Engineer: What surface does the binder cover? The target is a crossover junction endodeoxyribonuclease from Gammaproteobacteria, possibly just one domain of it.

Target sequence: MMKKIIIGIDPGLTGGIAILGSRNKELIRVEDMPIIPEGGKKKVSGHGLMKIIGGYTRHQVEMVYLEKVGARPGQGVVSMFNFGRSYGAVEAAVSLMGFPLTYVTPQRWKRSAGLMGAHKDASRGKVLDLYPDADVHRKKDNGRADAVLIARYGESA

Starting minibinder: DDEDEDDEDEDEEDRQLRKRAKKLLARYIEAFEEVDDPVEKAAIVVALVAAIPVILEYVRERRRERQ

Predicted starting complex, target first:
């Protein structure tokens, strides 16, 4: 029987990508969201996404869990713009590879992880409890940690 | 042209890529039409615009790999 993986994605510029084994939920890989400069700004790299997840066939991927964040009238135009740019790049890469894709709200995966109401840094602590060798030790690694938990708890209500 | 089965397999991959791209773009159009809030509509348009170069880049990479 072919071993499958689960992919979790925190889609922001400071987000991340995590790959778990499907059966035992072992952490195989975690990466920062790949970024590339564009005119003095940064954007998600489509090529970088393809390098991280494009080596898997669609039959090896049980599910991609992508964090869903809703647009809000009170958030401001810049926040909405950056969200749309990251989301579009990620959705295109996953869709073209033919991977199955499901969206997970922050509320759902945080509830399953026991992190509702927790500090923004709590994801790193939770990941290190589950995976002591995970490369999420620095404060800048919150996006990596979130991606791991999205993958770990994406299926849970 | 006199193409054999290798060309037929590549044509099938191209057809699947086009199908996936069309389905993705259709989802953005449907979301745009479904959402009433102008800020949310703008976010959907930005996502669509960001998706297009990734789609084109992926298709080019697959064609290059066939050569």
């Amino acid at each position: 029987m072919m071993k499958k993986i689960i992919i979790g994605i925190d889609p922001g510029l400071t987000g991340g990508i995590a790959i778990l084994g499907s059966r035992n939920k072992e952490l195989i890989r975690v990466e920062d969201m790949p970024i590339i400069p564009e005119g003095g700004k940064k954007k998600v790299s489509g090529h970088g996404l393809m390098k991280i997840i494009g080596g898997y066939t669609r039959h090896q991927v049980e599910m991609v869990y992508l964090e869903k964040v809703g647009a809000r009238p009170g958030q401001g135009v810049v926040s909405m713009f950056n969200f749309g740019r990251s989301y579009g790049a990620v959705e295109a890469a996953v869709s073209l590879m033919g991977f199955p894709l499901t969206y997970v709200t922050p509320q759902r995966w945080k509830r399953s992880a026991g992190l509702m109401g927790a500090h923004k840094d709590a994801s790193r602590g939770k990941v290190l409890d589950l995976y002591p060798d995970a490369d999420v030790h620095r404060k800048k690694d919150n996006g990596r940690a979130d991606a791991v938990l999205i993958a770990r708890y994406g299926e849970s209500a | 042209d006199d193409e054999d089965e290798d060309d037929e397999d590549e044509d099938e991959e191209d057809r699947q890529l086009r199908k996936r791209a069309k389905k993705l773009l259709a989802r953005y159009i449907e979301a745009f039409e479904e959402v009433d809030d102008p800020v949310e509509k703008a976010a959907i348009v930005v996502a669509l615009v960001a998706a297009i170069p990734v789609i084109l880049e992926y298709v080019r990479e697959r064609r290059r790999e066939r050569q």

Analyst: It covers a largely helical face, running from the target's Met80 past Gly84 and Gly88 to Leu96, with His47 and Met50 alongside. The binder meets it with its second and third helices. All structures and outcomes here are computed, with binding judged from modelled interfaces rather than measured.

Engineer: The starting design is our reference, which each trial has to beat. What about Val46Ile, where the binder's valine rests against the target's Phe81, Gly84 and Arg85?

Analyst: It ranks lower, and no reliable binding arrangement emerges. The extra carbon may crowd a close fit.

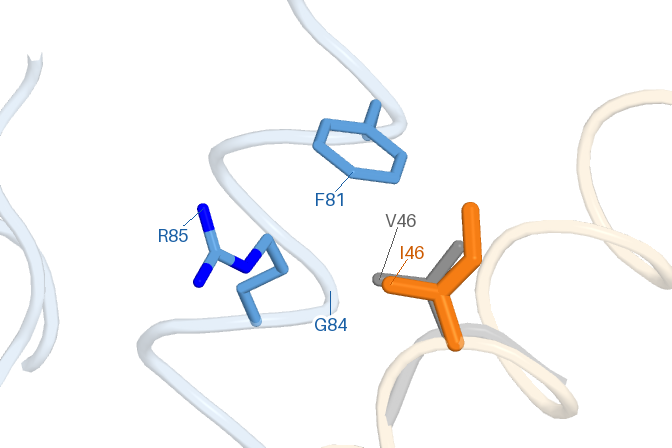
Binder substitution Val46Ile beside the target's Phe81, Gly84 and Arg85, with the old side chain gray, the new one orange and target residues blue. The close-ups each come from a single predicted structure, whose polar contacts are dashed; the text counts only contacts that most of the models share.

Engineer: And Glu61Asp? That glutamate only grazes the target's His47.

Analyst: Predicted affinity decreases, and the binder's placement is uncertain. So faint a contact does little to explain the loss.

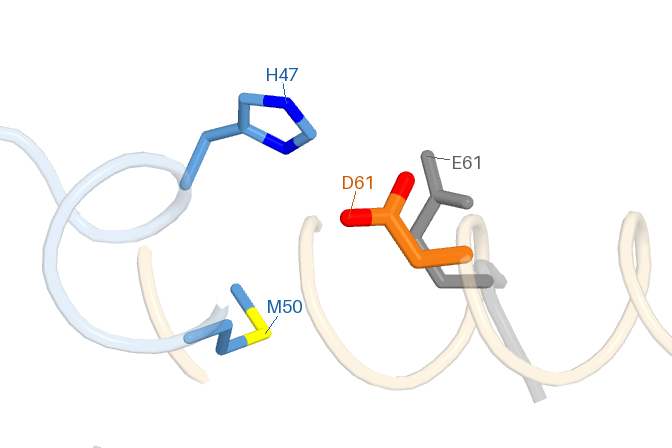
Glu61Asp near the target's His47 and Met50.

Engineer: Binder Tyr58 lies against the target's Met50, Leu96 and Met97. How does Tyr58Phe fare?

Analyst: It scores far above the reference and replaces it. Phenylalanine keeps those contacts and adds the target's Ala93. This nonpolar pocket probably suits a ring without a hydroxyl, which is costly to bury unpaired. Nearby, binder Glu61 settles against the target's Met50, while binder Glu57 and Arg62 gain hydrogen bonds to the target's backbone at Gly46 and Gly54, respectively.

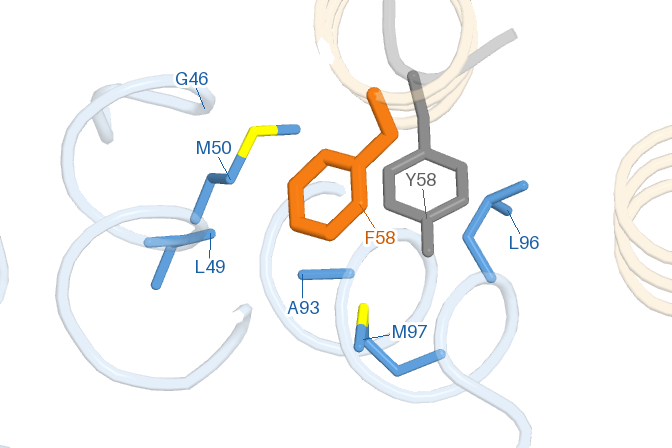
Tyr58Phe among the target's Met50, Ala93, Leu96 and Met97.

Engineer: What about Val54Tyr with Phe58Met? The valine touches the target's Gly46, Ala89, Ala92 and Ala93, and the phenylalanine fills the pocket just described.

Analyst: The pair comes out far behind in the prediction, with no dependable docking. Tyrosine may be too big, and methionine gives up the ring, but their effects cannot be separated.

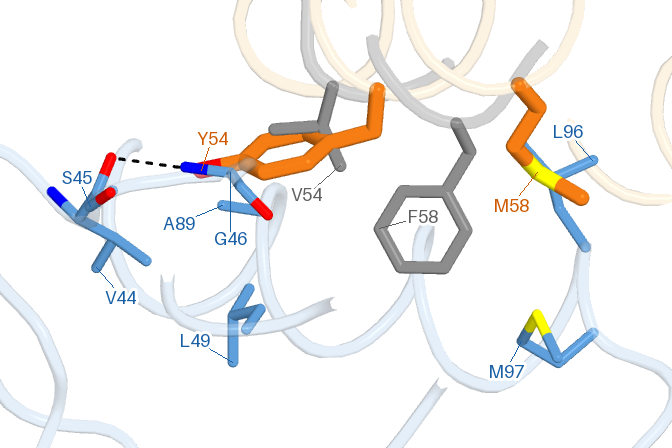
Val54Tyr and Phe58Met with the target's Gly46, Ala89, Leu96 and Met97.

Engineer: How about Arg27Leu with Val54Phe? The arginine just brushes the target's Tyr103, and the valine faces that glycine and alanine patch.

Analyst: This is expected to reduce affinity greatly, and the model finds no convincing complex. Small target residues let a helix approach closely, so a ring may not fit, though Arg27Leu could also contribute.

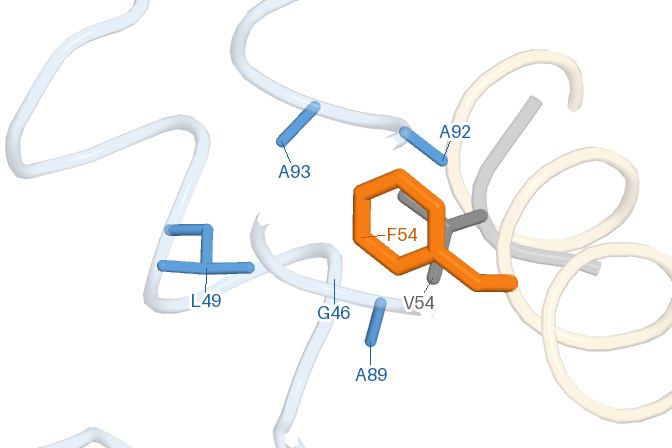
Val54Phe facing the target's Gly46, Ala89, Ala92 and Ala93.

Engineer: Then Leu24Met with Val54Thr? The leucine meets the target's Glu91, Ala92 and Ser95, and the valine sits as before.

Analyst: The design ranks far lower, again without a trustworthy placement. Threonine is about valine's size, so position 54 may need to be nonpolar as well as compact. The methionine could equally be responsible.

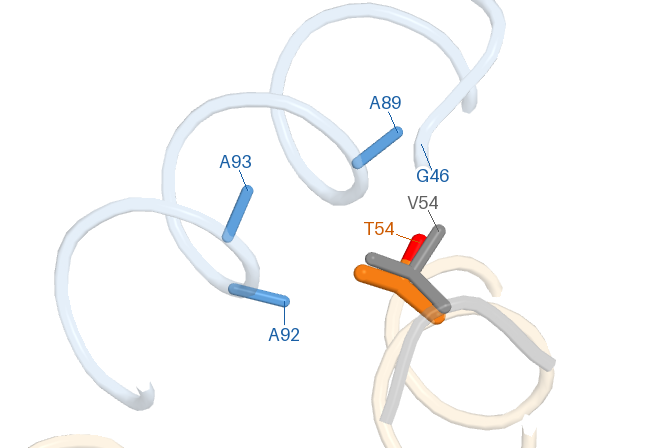
Val54Thr by the target's Gly46, Ala89, Ala92 and Ala93.

Engineer: What does Val46Ile do now that the reference carries Phe58? The valine still contacts the target's Phe81, Gly84 and Arg85.

Analyst: It scores below the reference. This time there is a modelled fit, in which isoleucine keeps Gly84 and Arg85 but loses Phe81. The larger side chain apparently sits less well.

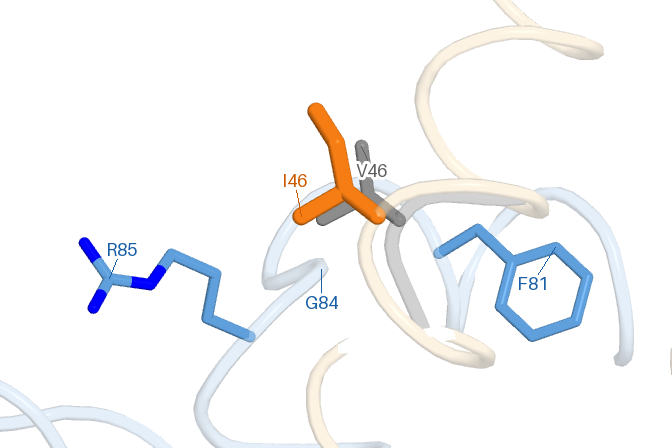
Val46Ile against the target's Phe81, Gly84 and Arg85.

Engineer: And Val39Phe with Glu57Asp? The valine touches the target's Met80, and the glutamate hydrogen-bonds to the target's backbone at Gly46 and His47.

Analyst: Together they lower predicted affinity. Phenylalanine keeps Met80 and adds the target's Pro73, while aspartate touches His47 without those hydrogen bonds. Its shorter reach may cost more than the ring gains, but neither substitution is tested alone.

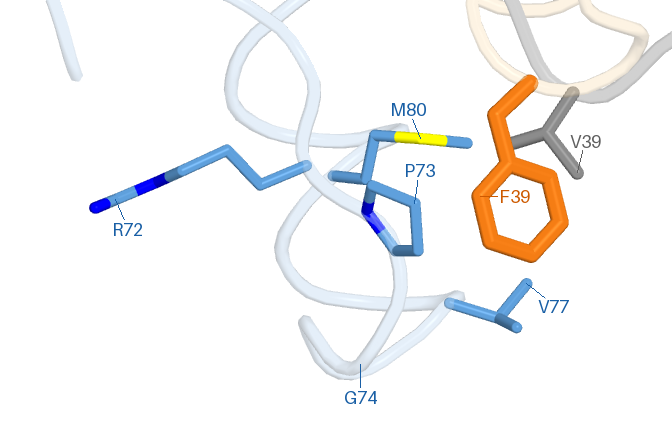
Val39Phe near the target's Pro73, Val77 and Met80.

Engineer: Binder Pro53 has no lasting contact with the target. What happens with Pro53Glu?

Analyst: It ranks about level, so the reference stays. Glutamate forms a salt bridge with the target's Lys43 but also approaches the target's negatively charged Glu38, and binder Arg62 loses its hydrogen bond. These effects may cancel.

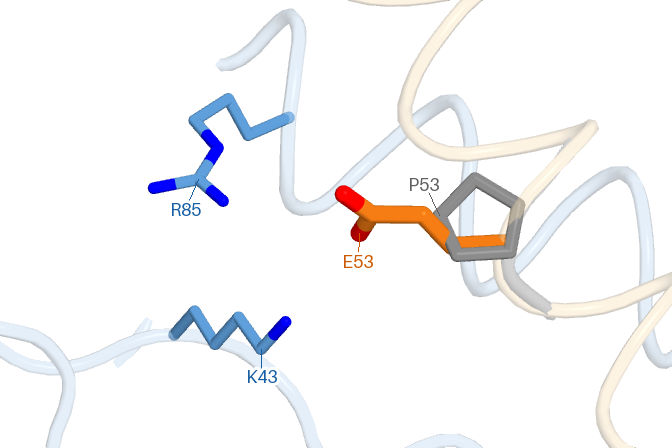
Pro53Glu near the target's Lys43 and Arg85.

Engineer: Suppose Pro53Glu comes with Ala43Phe, where the binder's alanine only skims the target's Met80, Phe81 and Gly84?

Analyst: That combination is expected to enhance affinity, and both substitutions enter the reference. The ring nestles among the target's Gly70, Met80, Phe83, Gly84 and Tyr87. Glu53 has the same charged neighbours as before, Arg62 again loses its bond, and binder Val54 leaves the target's Gly46. Since Pro53Glu alone makes little difference, the gain probably comes from phenylalanine filling a hydrophobic hollow.

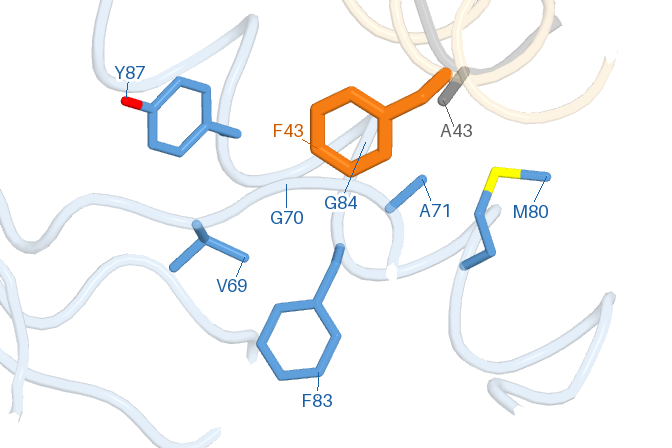
Ala43Phe among the target's Gly70, Met80, Phe83, Gly84 and Tyr87.

Engineer: How do Leu24Gly and Glu40Asp do together? The leucine now rests on the target's Ala92 and Ser95, and the glutamate hardly reaches the target's Ala71.

Analyst: They fall far behind in the prediction, leaving the binding geometry unresolved. Glycine removes the packing side chain and tends to loosen helices, a plausible cause, though the aspartate's share is unknown.

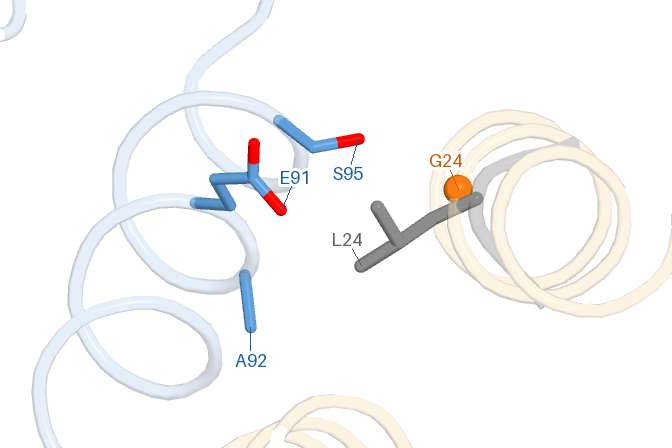
Leu24Gly opposite the target's Glu91, Ala92 and Ser95.

Engineer: Binder Arg20 lies along the target's Ser95, Leu96 and Gly98 and hydrogen-bonds to the Leu96 backbone, close to the target's positive Arg58. What about Arg20His?

Analyst: Predicted affinity drops. Histidine retains Leu96 and Gly98 but loses Ser95 and the hydrogen bond. Those losses seem to outweigh any relief from charge repulsion.

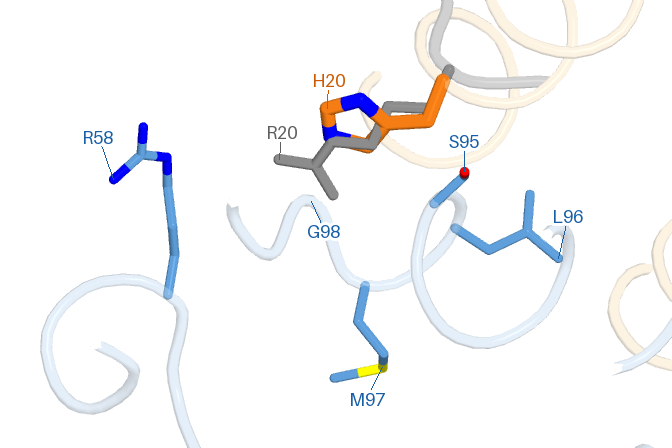
Arg20His with the target's Arg58, Ser95, Leu96 and Gly98.

Engineer: And Arg20Leu, replacing that same arginine?

Analyst: It too ranks lower, keeping only the target's Leu96 and Gly98. Both results suggest that arginine's length and hydrogen bonding matter here.

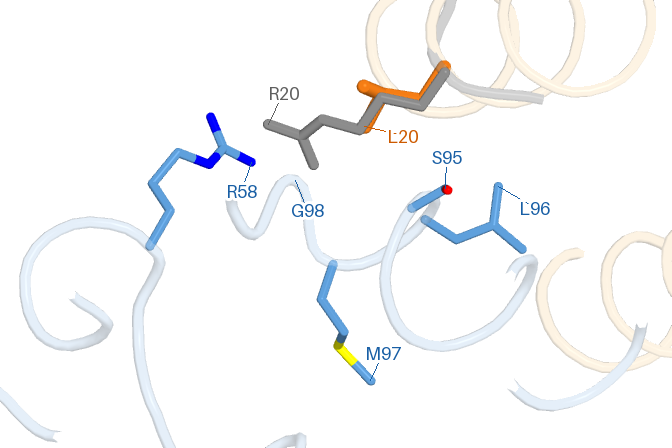
Arg20Leu with the target's Arg58, Ser95, Leu96 and Gly98.

Engineer: What of Phe43Tyr with Glu61Ser? The ring occupies the hollow by the target's Phe83 and Tyr87, and the glutamate leans on the target's Met50.

Analyst: The pair scores far below the reference. Tyrosine holds only the target's Met80 and Gly84, and serine scarcely meets Met50. The hydroxyl may keep the ring from seating, but both sites lose contact, so either could matter.

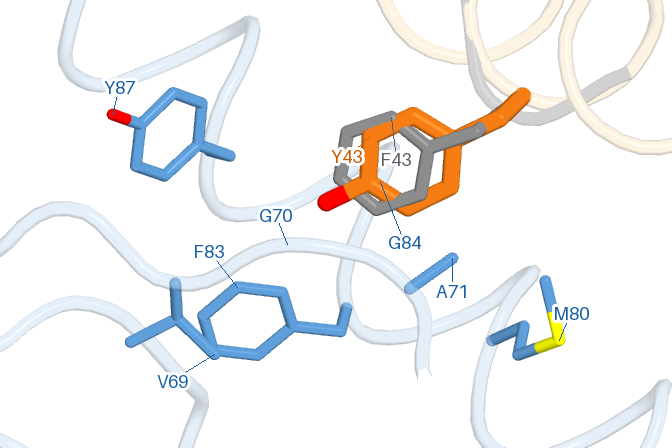
Phe43Tyr beside the target's Gly70, Met80, Phe83, Gly84 and Tyr87.

Engineer: And Leu24Val with Ala50Arg? The leucine covers the target's Ala92 and Ser95, and the alanine sits against the target's Arg85 and Gly88.

Analyst: These are expected to reduce affinity. Valine only brushes Ser95. Arginine touches the target's Lys43, Arg85 and Ala89 and hydrogen-bonds to its Val44 backbone, but brings positive charge beside Lys43 and Arg85, and binder Glu53 loses its salt bridge. Repulsion and thinner packing may both contribute.

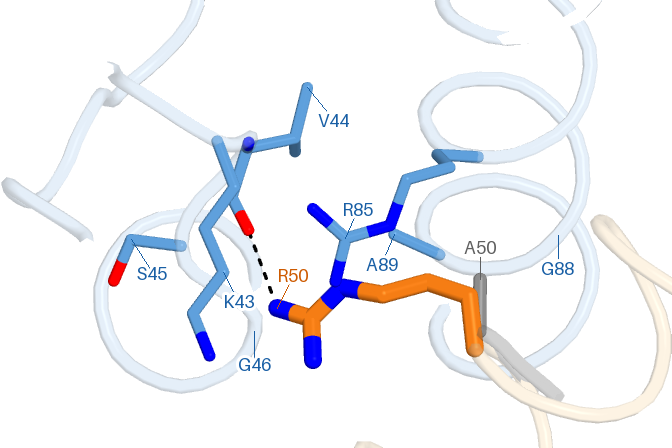
Ala50Arg near the target's Lys43, Val44, Arg85 and Ala89.

Engineer: What about Glu61Tyr, given that glutamate's contact with the target's Met50?

Analyst: It comes out behind in the prediction. Tyrosine finds no stable partner on the target, so losing the Met50 contact may be the cost.

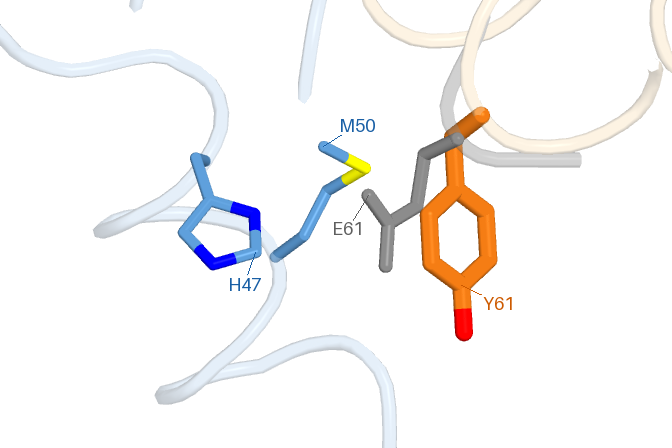
Glu61Tyr near the target's His47 and Met50.

Engineer: Which design is best overall?

Analyst: The one carrying Ala43Phe, Pro53Glu and Tyr58Phe. It ranks far higher than the start, and its interface is predicted with confidence.

Final sequence: DDEDEDDEDEDEEDRQLRKRAKKLLARYIEAFEEVDDPVEKAFIVVALVAAIEVILEFVRERRRERQ

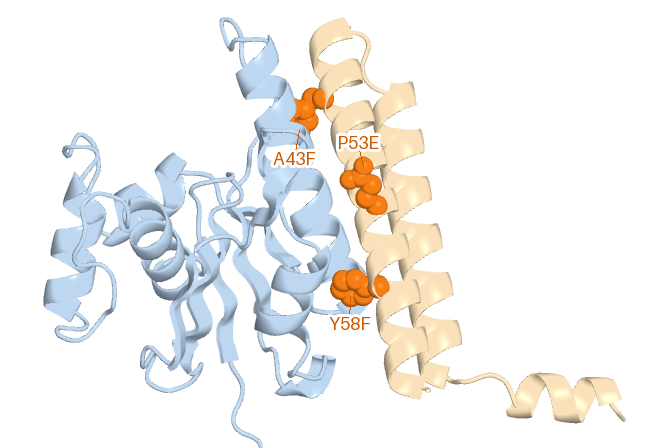
The final complex, with the target pale blue, the binder pale orange and side chains that differ from the start as orange spheres.

Engineer: So what does this target want from a binder?

Analyst: The predictions favor phenylalanine at binder position 58, against the target's Met50, Ala93, Leu96 and Met97, and at position 43, by the target's Met80, Phe83 and Tyr87. Between those rings, they favor compact nonpolar binder residues over the target's glycines and alanines: Val46 and, on evidence from paired substitutions, Ala50 and Val54.

Around that core, they favor the binder's long Arg20 and Glu61, and probably Leu24 and Glu57, while the salt bridge from binder Glu53 appears optional. They disfavor tyrosine at position 58 and perhaps 43, extra bulk along the close-fitting middle, and possibly positive charge near the target's Lys43 and Arg85.